The target is a chemotaxis protein from Leptospira, possibly a single domain of it.

Target sequence: MTSKNPIDTVKLLDDIKKTATQVLKKDVSTYSGFSEKQLKDIAKQAAELQAGIIKGEVSKESEEYFSQGIKDMTVNFANTLEGLALVTVEKLWNAIVDVVWEAVEKGIGASLPKPK

Starting minibinder: ESELLKKVKEIAKVKDYKEQKEKLKKLKEEMLNKPPLSEFKTEKKILNLLKPAQEEIRKDMEARKYFPPEGGYIPIFSFFNDLFFAALKKLSQ

In silico complex, binder last:
């Protein structure tokens, strides 16, 4: 079984960068601590979760574990950027989680609960 | 403190992103091929091993008690997900 809208990791990476830039009101790639490799890893994990759900290889409990891991990676990315107030860091990783979740949900055709 | 958490914490001290990632890849392969993880028959046993170590690393990140390697903790969180997925696939085979 294949997804009708499989994640394009290059496009997801670009969407994450655009969303981050909108939150920061400055090109995210200009911040000290920015790493495109970190975003590539997040996008790859999102694609792997989506594929696993579509193939029926991921139980509900496993979805929660994977979801928490992707959020942890996103929070870490936001924390690595220098010069951000804590409230801005929180806004940033929430916005990135929203973009990533939308991409996964689009391919599975269902809502995916966000970890708390 | 579990043996997994000890090993992950030592790897977390590696400042070079590529080196840290390579050490995590080797740890993943080792764990998939050796007891106790290689012998687990249920998703629950896999989670019971991985989840507490991951939670401790998350707490460490949130407390900002450490100096992250270049790129932070992403290779470590990616490692936990990669290992879990690989272990699940072995169960479904």
């Amino acid at each position: 079984m294949t997804s009708k809208n499989p994640i394009d990791t290059v496009k997801l990476l670009d969407d994450i960068k655009k969303t981050a830039t909108q939150v920061l009101k400055k090109d995210v790639s200009t911040y000290s601590g920015f790493s495109e490799k970190q975003l590539k890893d997040i996008a790859k994990q999102a694609a792997e979760l989506q594929a696993g759900i579509i193939k029926g290889e991921v139980s509900k409990e496993s979805e929660e574990y994977f979801s928490q891991g992707i959020k942890d990676m996103t929070v870490n990315f936001a924390n690595t950027l220098e010069g951000l107030a804590l409230v801005t860091v929180e806004k940033l990783w929430n916005a990135i989680v929203d973009v990533v979740w939308e991409a996964v949900e689009k391919g599975i055709g269902a809502s995916l609960p966000k970890p708390k | 403190e579990s043996e997994l958490l000890k090993k992950v914490k030592e790897i977390a001290k590696v400042k070079d992103y590529k080196e840290q990632k390579e050490k995590l890849k080797k740890l993943k392969e080792e764990m998939l091929n050796k007891p106790p993880l290689s012998e687990f028959k249920t998703e629950k046993k896999i989670l019971n091993l991985l989840k507490p170590a991951q939670e401790e690393i998350r707490k460490d990140m949130e407390a900002r008690k450490y100096f992250p390697p270049e790129g932070g903790y992403i290779p470590i969180f990616s490692f936990f997900n990669d290992l879990f997925f690989a272990a699940l696939k072995k169960l479904s085979q």

Every structure and binding outcome here comes from computation, not from experiment.

## Variant 1

Problem: What follows from changing binder Gln54 to Thr and Arg58 to Asn in helix 3, with Phe80 to Ser and Asp82 to Glu in helix 4?

Solution: The calculation strongly disfavors them, and the starting sequence remains the working design. Gln54 lay against target Tyr65, Arg58 formed a salt bridge with target Asp72, and Asp82 hydrogen-bonded to target Gln45. The variant has no reliable pose, so its contacts are unknown.

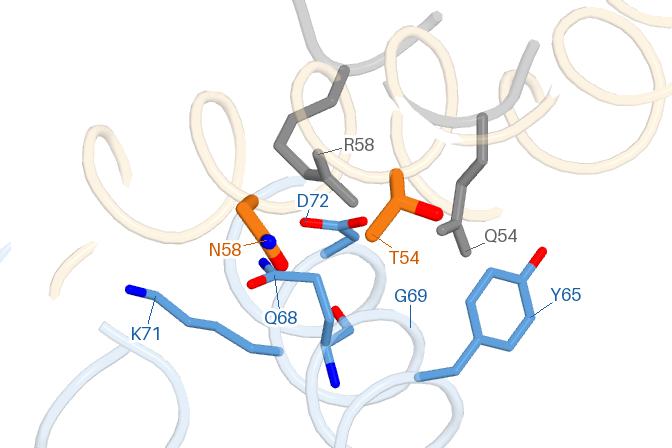
Gln54 to Thr and Arg58 to Asn, overlaid on the earlier pose near target Tyr65 and Asp72, with old side chains gray, new ones orange and target residues blue. These views use one predicted model apiece and draw its polar contacts as dashes; the discussion ignores those that don't recur across predictions.

## Variant 2

Problem: How do Ile74 to Lys and Phe77 to Tyr, in binder helix 4, fare?

Solution: The modelled interface deteriorates, and both are dropped. Ile74 nestled among target Gln38, Asp41, Met73, Asn76 and Phe77, whereas lysine only grazes Asn76. Tyr77 widens its contact, so a charged group in a partly hydrophobic site is the likelier problem.

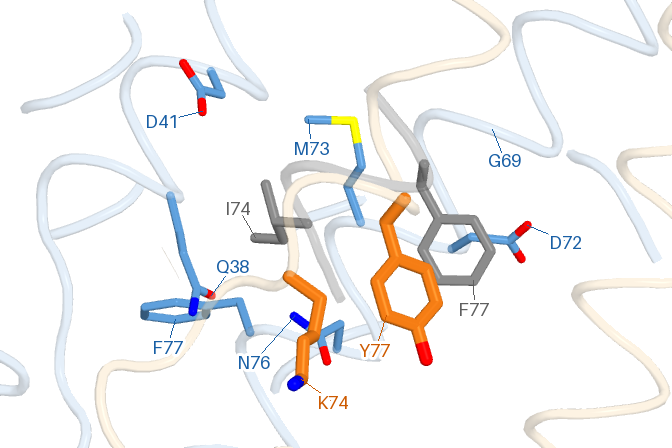
Ile74 to Lys and Phe77 to Tyr near target Met73 and Asn76.

## Variant 3

Problem: What about Arg58 to His in binder helix 3, with Pro68 to Ile in the following loop?

Solution: The calculation favors the pair, which enters the working design. Histidine trades the salt bridge with target Asp72 for a hydrogen bond, while position 68 makes no lasting contact before or after. Binder Lys51 gains a salt bridge with target Glu64, but the contacts do not reveal which edit helps.

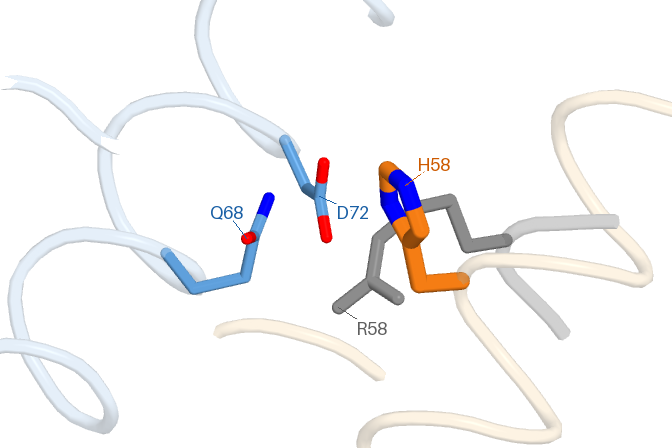
Arg58 to His beside target Gln68 and Asp72.

## Variant 4

Problem: How does the binder take Met61 to Gln, Phe80 to Ile, Phe84 to Trp and Phe85 to Met?

Solution: The set is predicted to destabilize the complex greatly and is discarded. Position 61 loosens from target Val75, position 80 leaves target Tyr65, and Trp84 loses target Phe66. Met85 keeps Phe66 but leaves target Glu48 and Leu49. Thinner hydrophobic packing plausibly explains the loss.

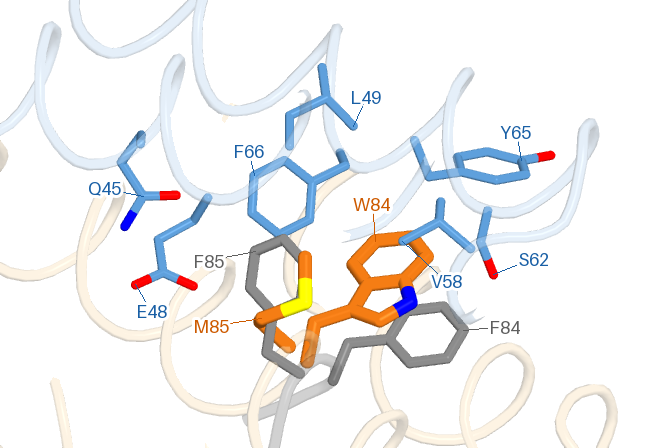
Phe85 to Met and Phe84 to Trp around target Tyr65 and Phe66.

## Variant 5

Problem: What comes of Asp82 to Gly and Phe85 to Leu in binder helix 4?

Solution: The modelled interface deteriorates sharply, so neither stays. Glycine forfeits the hydrogen bond to target Gln45 and may weaken the helix. Leucine retains target Phe66 but no longer reaches Glu48 or Leu49.

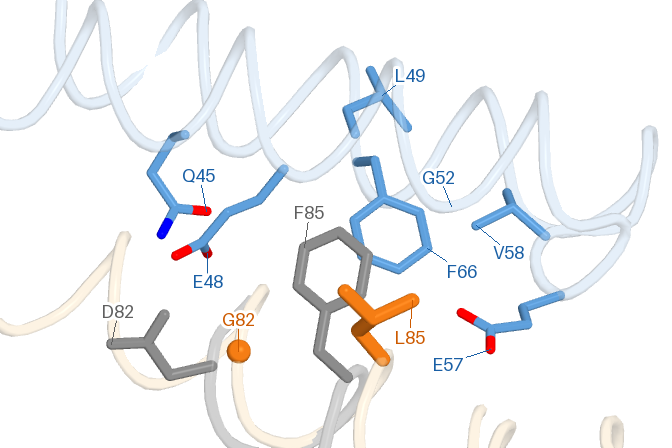
Phe85 to Leu and Asp82 to Gly near target Gln45, Glu48 and Phe66.

## Variant 6

Problem: Does the interface change with binder Lys44 to Leu, Met61 to Asp, Arg64 to Gln and Ile74 to Val?

Solution: It is strongly disfavored by the calculation, and the edits are set aside. No dependable pose emerges. Positions 44 and 64 had little contact, but Met61 rested on target Asp72 and Val75, where aspartate might be repelled. Valine also shortens the well-packed side chain at 74.

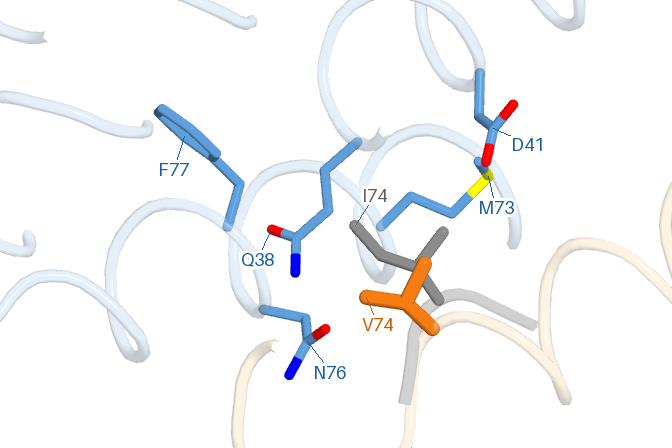
Ile74 to Val, overlaid on the earlier pose near target Met73 and Phe77.

## Variant 7

Problem: How do Lys21 to Trp in binder helix 2 and Lys51 to Tyr in helix 3 compare?

Solution: They are predicted to destabilize the complex and are not kept. Lys21 sat near the like-charged target Lys37, and tryptophan merely brushes target Asp41. Tyr51 still meets target Tyr65 but gives up the salt bridge to Glu64, a possible cost.

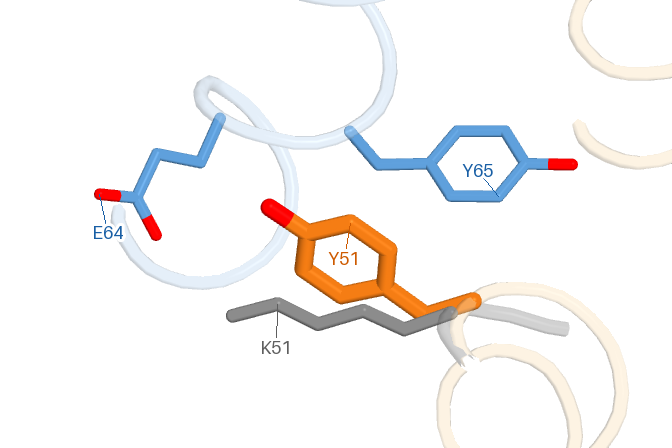
Lys51 to Tyr beside target Glu64 and Tyr65.

## Variant 8

Problem: What happens with Glu43 to Gln in binder helix 3 and Ile74 to Leu in helix 4?

Solution: The modelled interface is about as good as before, and the working design stands. Glutamine preserves hydrogen bonds to target Ser59 and Ser62, suggesting that charge is unnecessary here. Leucine loses target Phe77 but keeps Gln38, Met73 and Asn76.

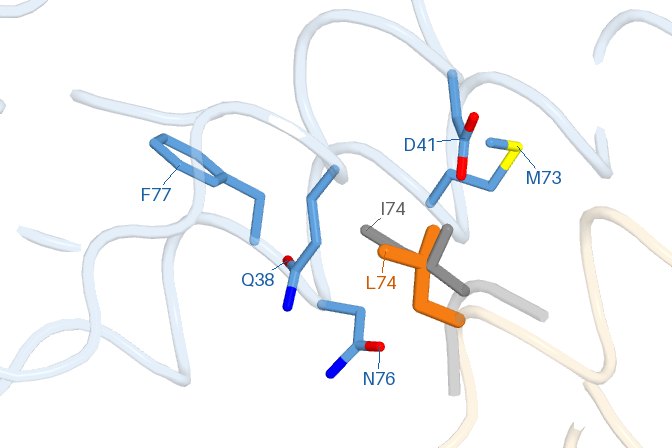
Ile74 to Leu among target Gln38, Met73, Asn76 and Phe77.

## Variant 9

Problem: What do Phe77 to Leu and Phe85 to Tyr do in binder helix 4?

Solution: The calculation disfavors them, and both are left behind. Leu77 still touches target Asp72 and Met73. Tyr85 loses target Leu49 but hydrogen-bonds to the Glu48 backbone. Binder Ile74 loses its backbone hydrogen bond to target Asn76, though the contacts offer no clear explanation.

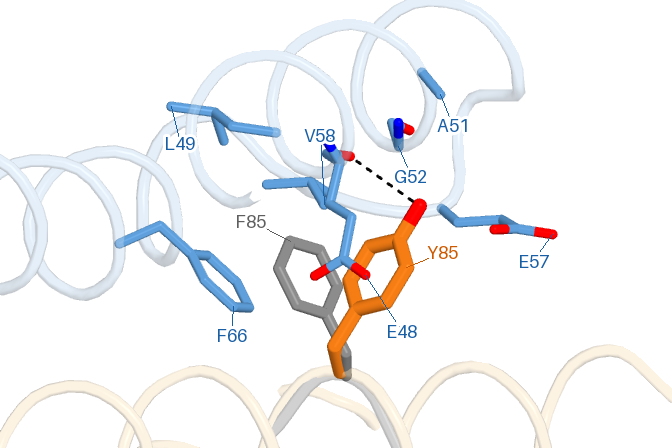
Phe85 to Tyr near target Glu48, Gly52 and Phe66.

## Variant 10

Problem: How does binder helix 4 respond to Phe80 to His and Leu88 to Glu?

Solution: A large destabilization is predicted, so the pair is dropped. Packing on target Tyr65 and Phe66 gives way to hydrogen bonds, from His80 to Tyr65 and from Glu88 to target Ser62. These polar contacts seem poor compensation for covering the aromatic rings.

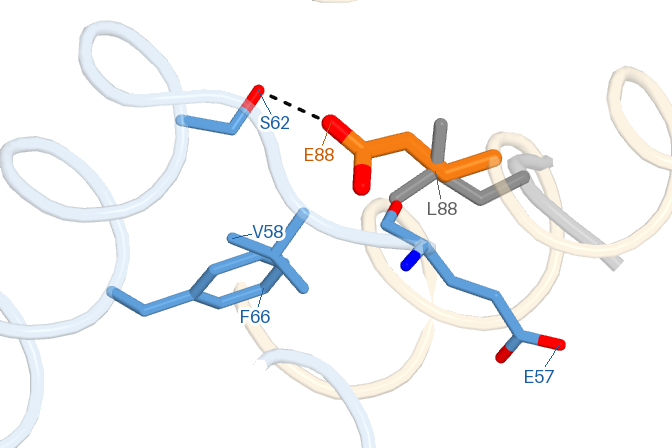
Leu88 to Glu near target Ser62 and Phe66.

## Variant 11

Problem: What results from Ser78 to Tyr and Phe85 to Asn in binder helix 4?

Solution: The modelled interface deteriorates greatly, and neither is retained. Tyr78 extends beyond target Met73 to Asp41, Lys44 and Gln45, while Asn85 keeps only target Phe66. Crowding at 78 or lost reach at 85 could be responsible.

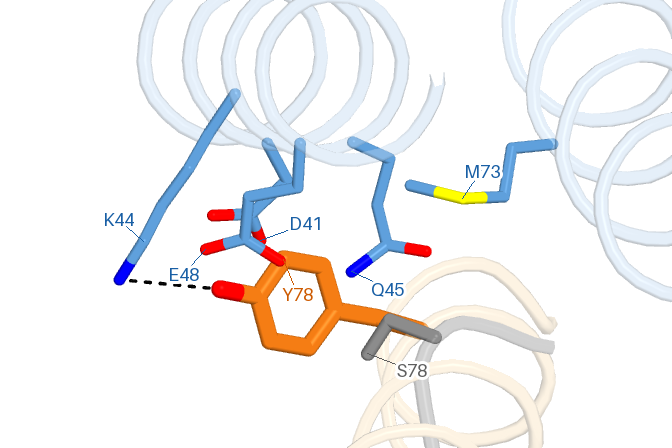
Ser78 to Tyr near target Asp41, Lys44, Gln45 and Met73.

## Variant 12

Problem: What is the effect of binder His58 to Arg, Ser78 to Glu, Phe84 to Tyr and Phe85 to Arg?

Solution: The set is predicted to stabilize the complex and joins the working design. Arg58 restores the salt bridge with target Asp72. Tyr84 keeps its aromatic packing and adds a hydrogen bond to target Ser62. Arg85 still lies on target Phe66 and pairs with Glu48. Glu78 adds contact with target Asp41 despite their like charges. Adding polar bonds while keeping packing may explain the gain, but no edit is isolated.

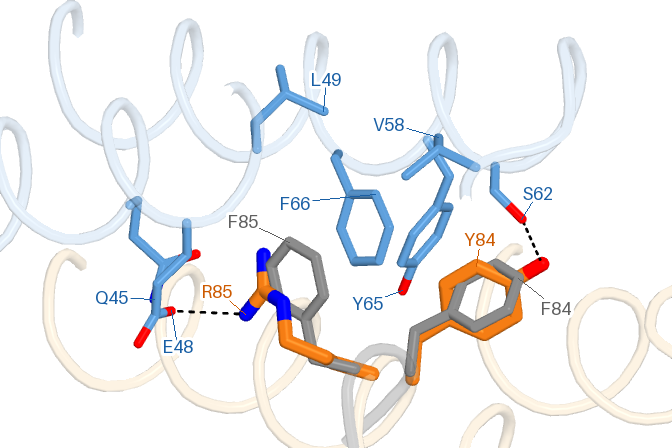
Phe85 to Arg and Phe84 to Tyr near target Glu48, Ser62 and Phe66.

## Variant 13

Problem: How do Lys21 to Asn in binder helix 2 and Phe77 to Arg in helix 4 perform?

Solution: The calculation strongly disfavors them, leaving the working design unchanged. Arg77 gains a salt bridge with target Asp72. However, Asn21 loses the one Lys21 now makes with target Asp41, and binder Tyr17 loses its hydrogen bond there. Loosening helix 2 or partly burying arginine may outweigh the gain.

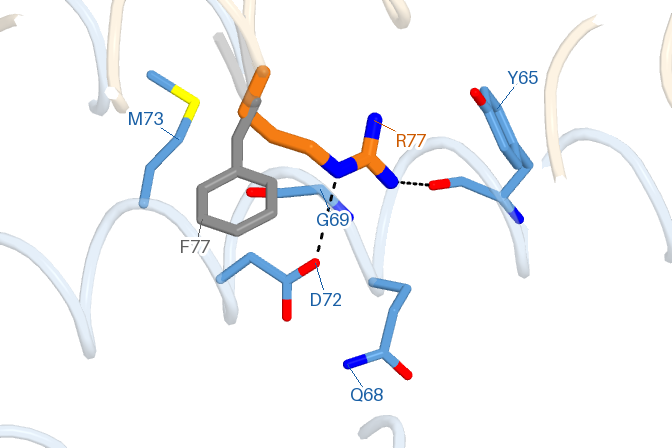
Phe77 to Arg near target Tyr65, Asp72 and Met73.

## Variant 14

Problem: What follows from binder Tyr17 to Phe, Leu47 to Lys, Tyr84 to Val and Arg85 to Tyr?

Solution: The modelled interface deteriorates markedly, and all are discarded. Phe17 and Val84 lack the hydroxyls that bonded to target Asp41 and Ser62, and Lys47 loses contact with target Glu61. Tyr85 exchanges the salt bridge with target Glu48 for a hydrogen bond to Glu57. These losses probably accumulate.

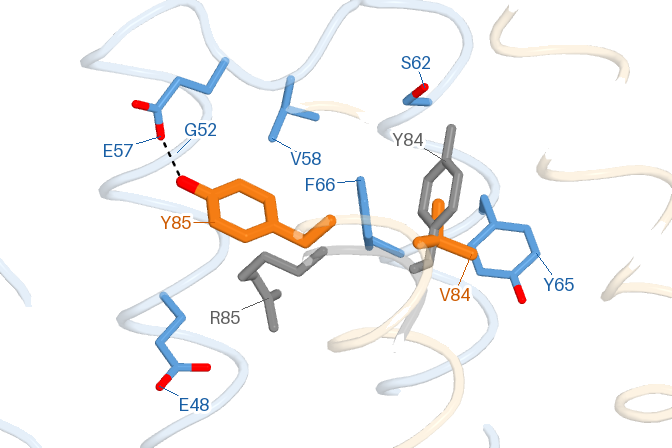
Arg85 to Tyr and Tyr84 to Val near target Glu48, Glu57 and Ser62.

## Variant 15

Problem: What about Ile74 to Val and Asp82 to Trp in binder helix 4?

Solution: They are predicted to destabilize the complex severely and are not adopted. Valine keeps most neighbors but loses target Phe77 and the backbone hydrogen bond to Asn76. Tryptophan gives up the bond to target Gln45 and finds no stable partner, suggesting that its bulk is wasted.

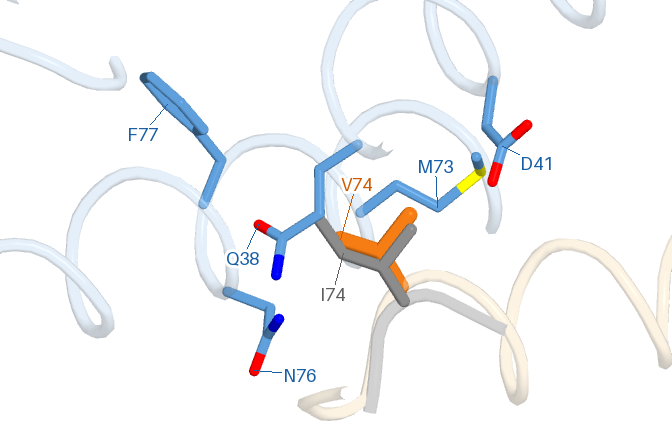
Ile74 to Val near target Met73, Asn76 and Phe77.

## Variant 16

Problem: How do tyrosines fare with Lys21 to Tyr in binder helix 2 and Asn81 to Tyr in helix 4?

Solution: The calculation disfavors them by a wide margin, and neither stays. Tyr21 loses the salt bridge to target Asp41. Tyr81 still touches target Phe66 but lacks asparagine's hydrogen bonds to Gln45 and the Phe66 backbone. Its ring may be too large for this site.

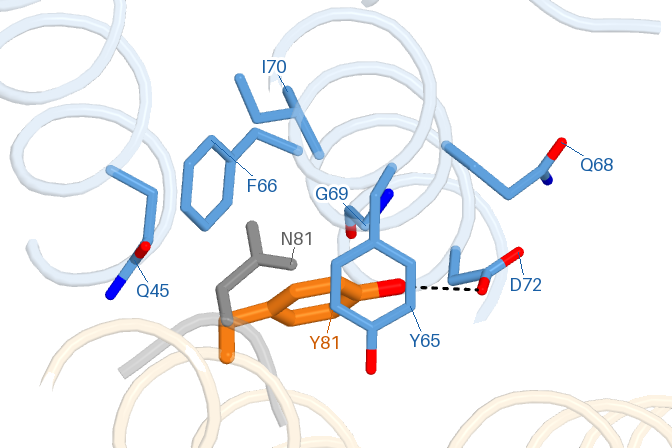
Asn81 to Tyr near target Gln45 and Phe66.

## Variant 17

Problem: What happens with Leu50 to Lys in binder helix 3 and Tyr66 to Phe in the following loop?

Solution: A large destabilization is predicted, and the pair is dropped. The variant cannot be placed with confidence. The original residues only skimmed target Tyr65 and Leu86, respectively, so the contacts leave this unexplained.

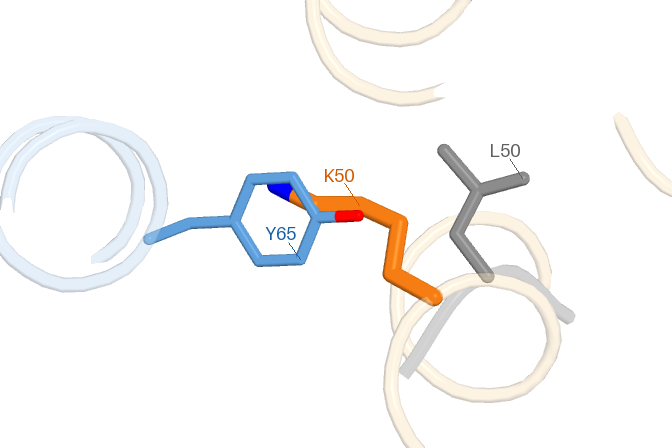
Leu50 to Lys, overlaid on the earlier pose beside target Tyr65.

## Variant 18

Problem: What do Asp82 to Asn and Tyr84 to Lys bring to binder helix 4?

Solution: The modelled interface deteriorates, so the working design holds. Asn82 keeps the hydrogen bond to target Gln45 and removes a like charge near Glu48. Lys84 loses the hydrogen bond to target Ser62 and probably covers Tyr65 and Phe66 less well than a ring.

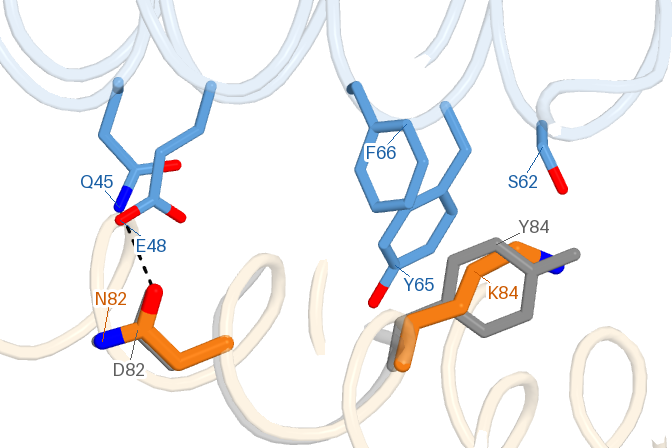
Tyr84 to Lys and Asp82 to Asn near target Gln45, Ser62 and Tyr65.

## Variant 19

Problem: How do Ile74 to Tyr and Asn81 to Asp play out in binder helix 4?

Solution: Predicted stability is essentially unchanged, and the edits are not carried forward. Tyr74 hydrogen-bonds to target Lys37 and Asp41, as binder Tyr17 loses its contacts there. Asp81 loses asparagine's hydrogen bonds and sits near the like-charged target Glu48. Gains and losses may cancel.

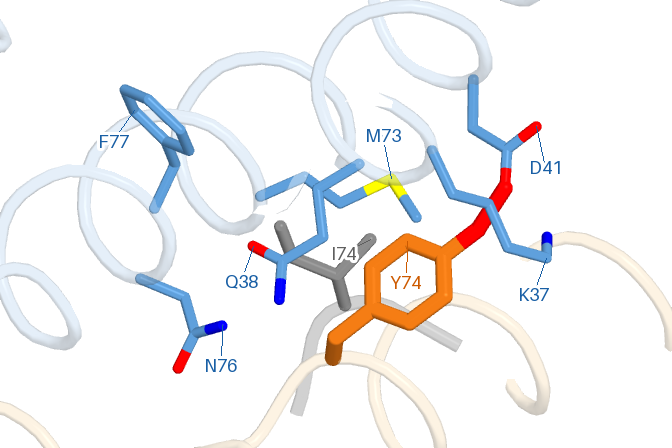
Ile74 to Tyr near target Lys37, Asp41 and Met73.

## What the predictions favor

Variant 12 is the best design, with a confidently modelled interface strongly favored over the start. Its net edits are Pro68 to Ile, Ser78 to Glu, Phe84 to Tyr and Phe85 to Arg.

Final sequence: ESELLKKVKEIAKVKDYKEQKEKLKKLKEEMLNKPPLSEFKTEKKILNLLKPAQEEIRKDMEARKYFIPEGGYIPIFEFFNDLYRAALKKLSQ

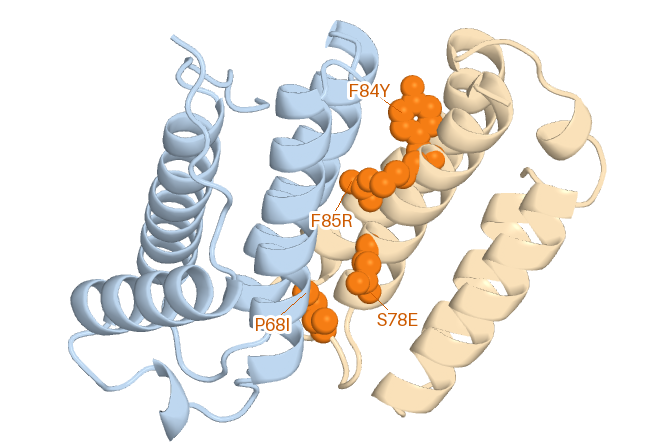
The final complex, target pale blue and binder pale orange, with side chains that differ from the start as orange spheres.

Most positions change only in combination, so these preferences are inferred. The predictions favor covering target Tyr65 and Phe66 with hydrophobic or aromatic side chains at binder 47, 80, 84 and 88. Tyrosine at 84 also bonds to target Ser62. Near target Met73, binder 74 suits isoleucine and appears to tolerate leucine or tyrosine, while 77 favors phenylalanine. Methionine suits 61, against target Val75.

Around this packing, the target's acids favor binder Tyr17 and Lys21 at Asp41, arginine or histidine at binder 58 for Asp72, and binder Arg85 at Glu48. Small polar residues at binder 81 and 82 suit target Gln45.

The calculations argue against charges at binder 74, 77, 84 or 88, large rings at 21, 81 or 82, and shorter side chains at 85. New polar bonds look most useful when the existing packing survives.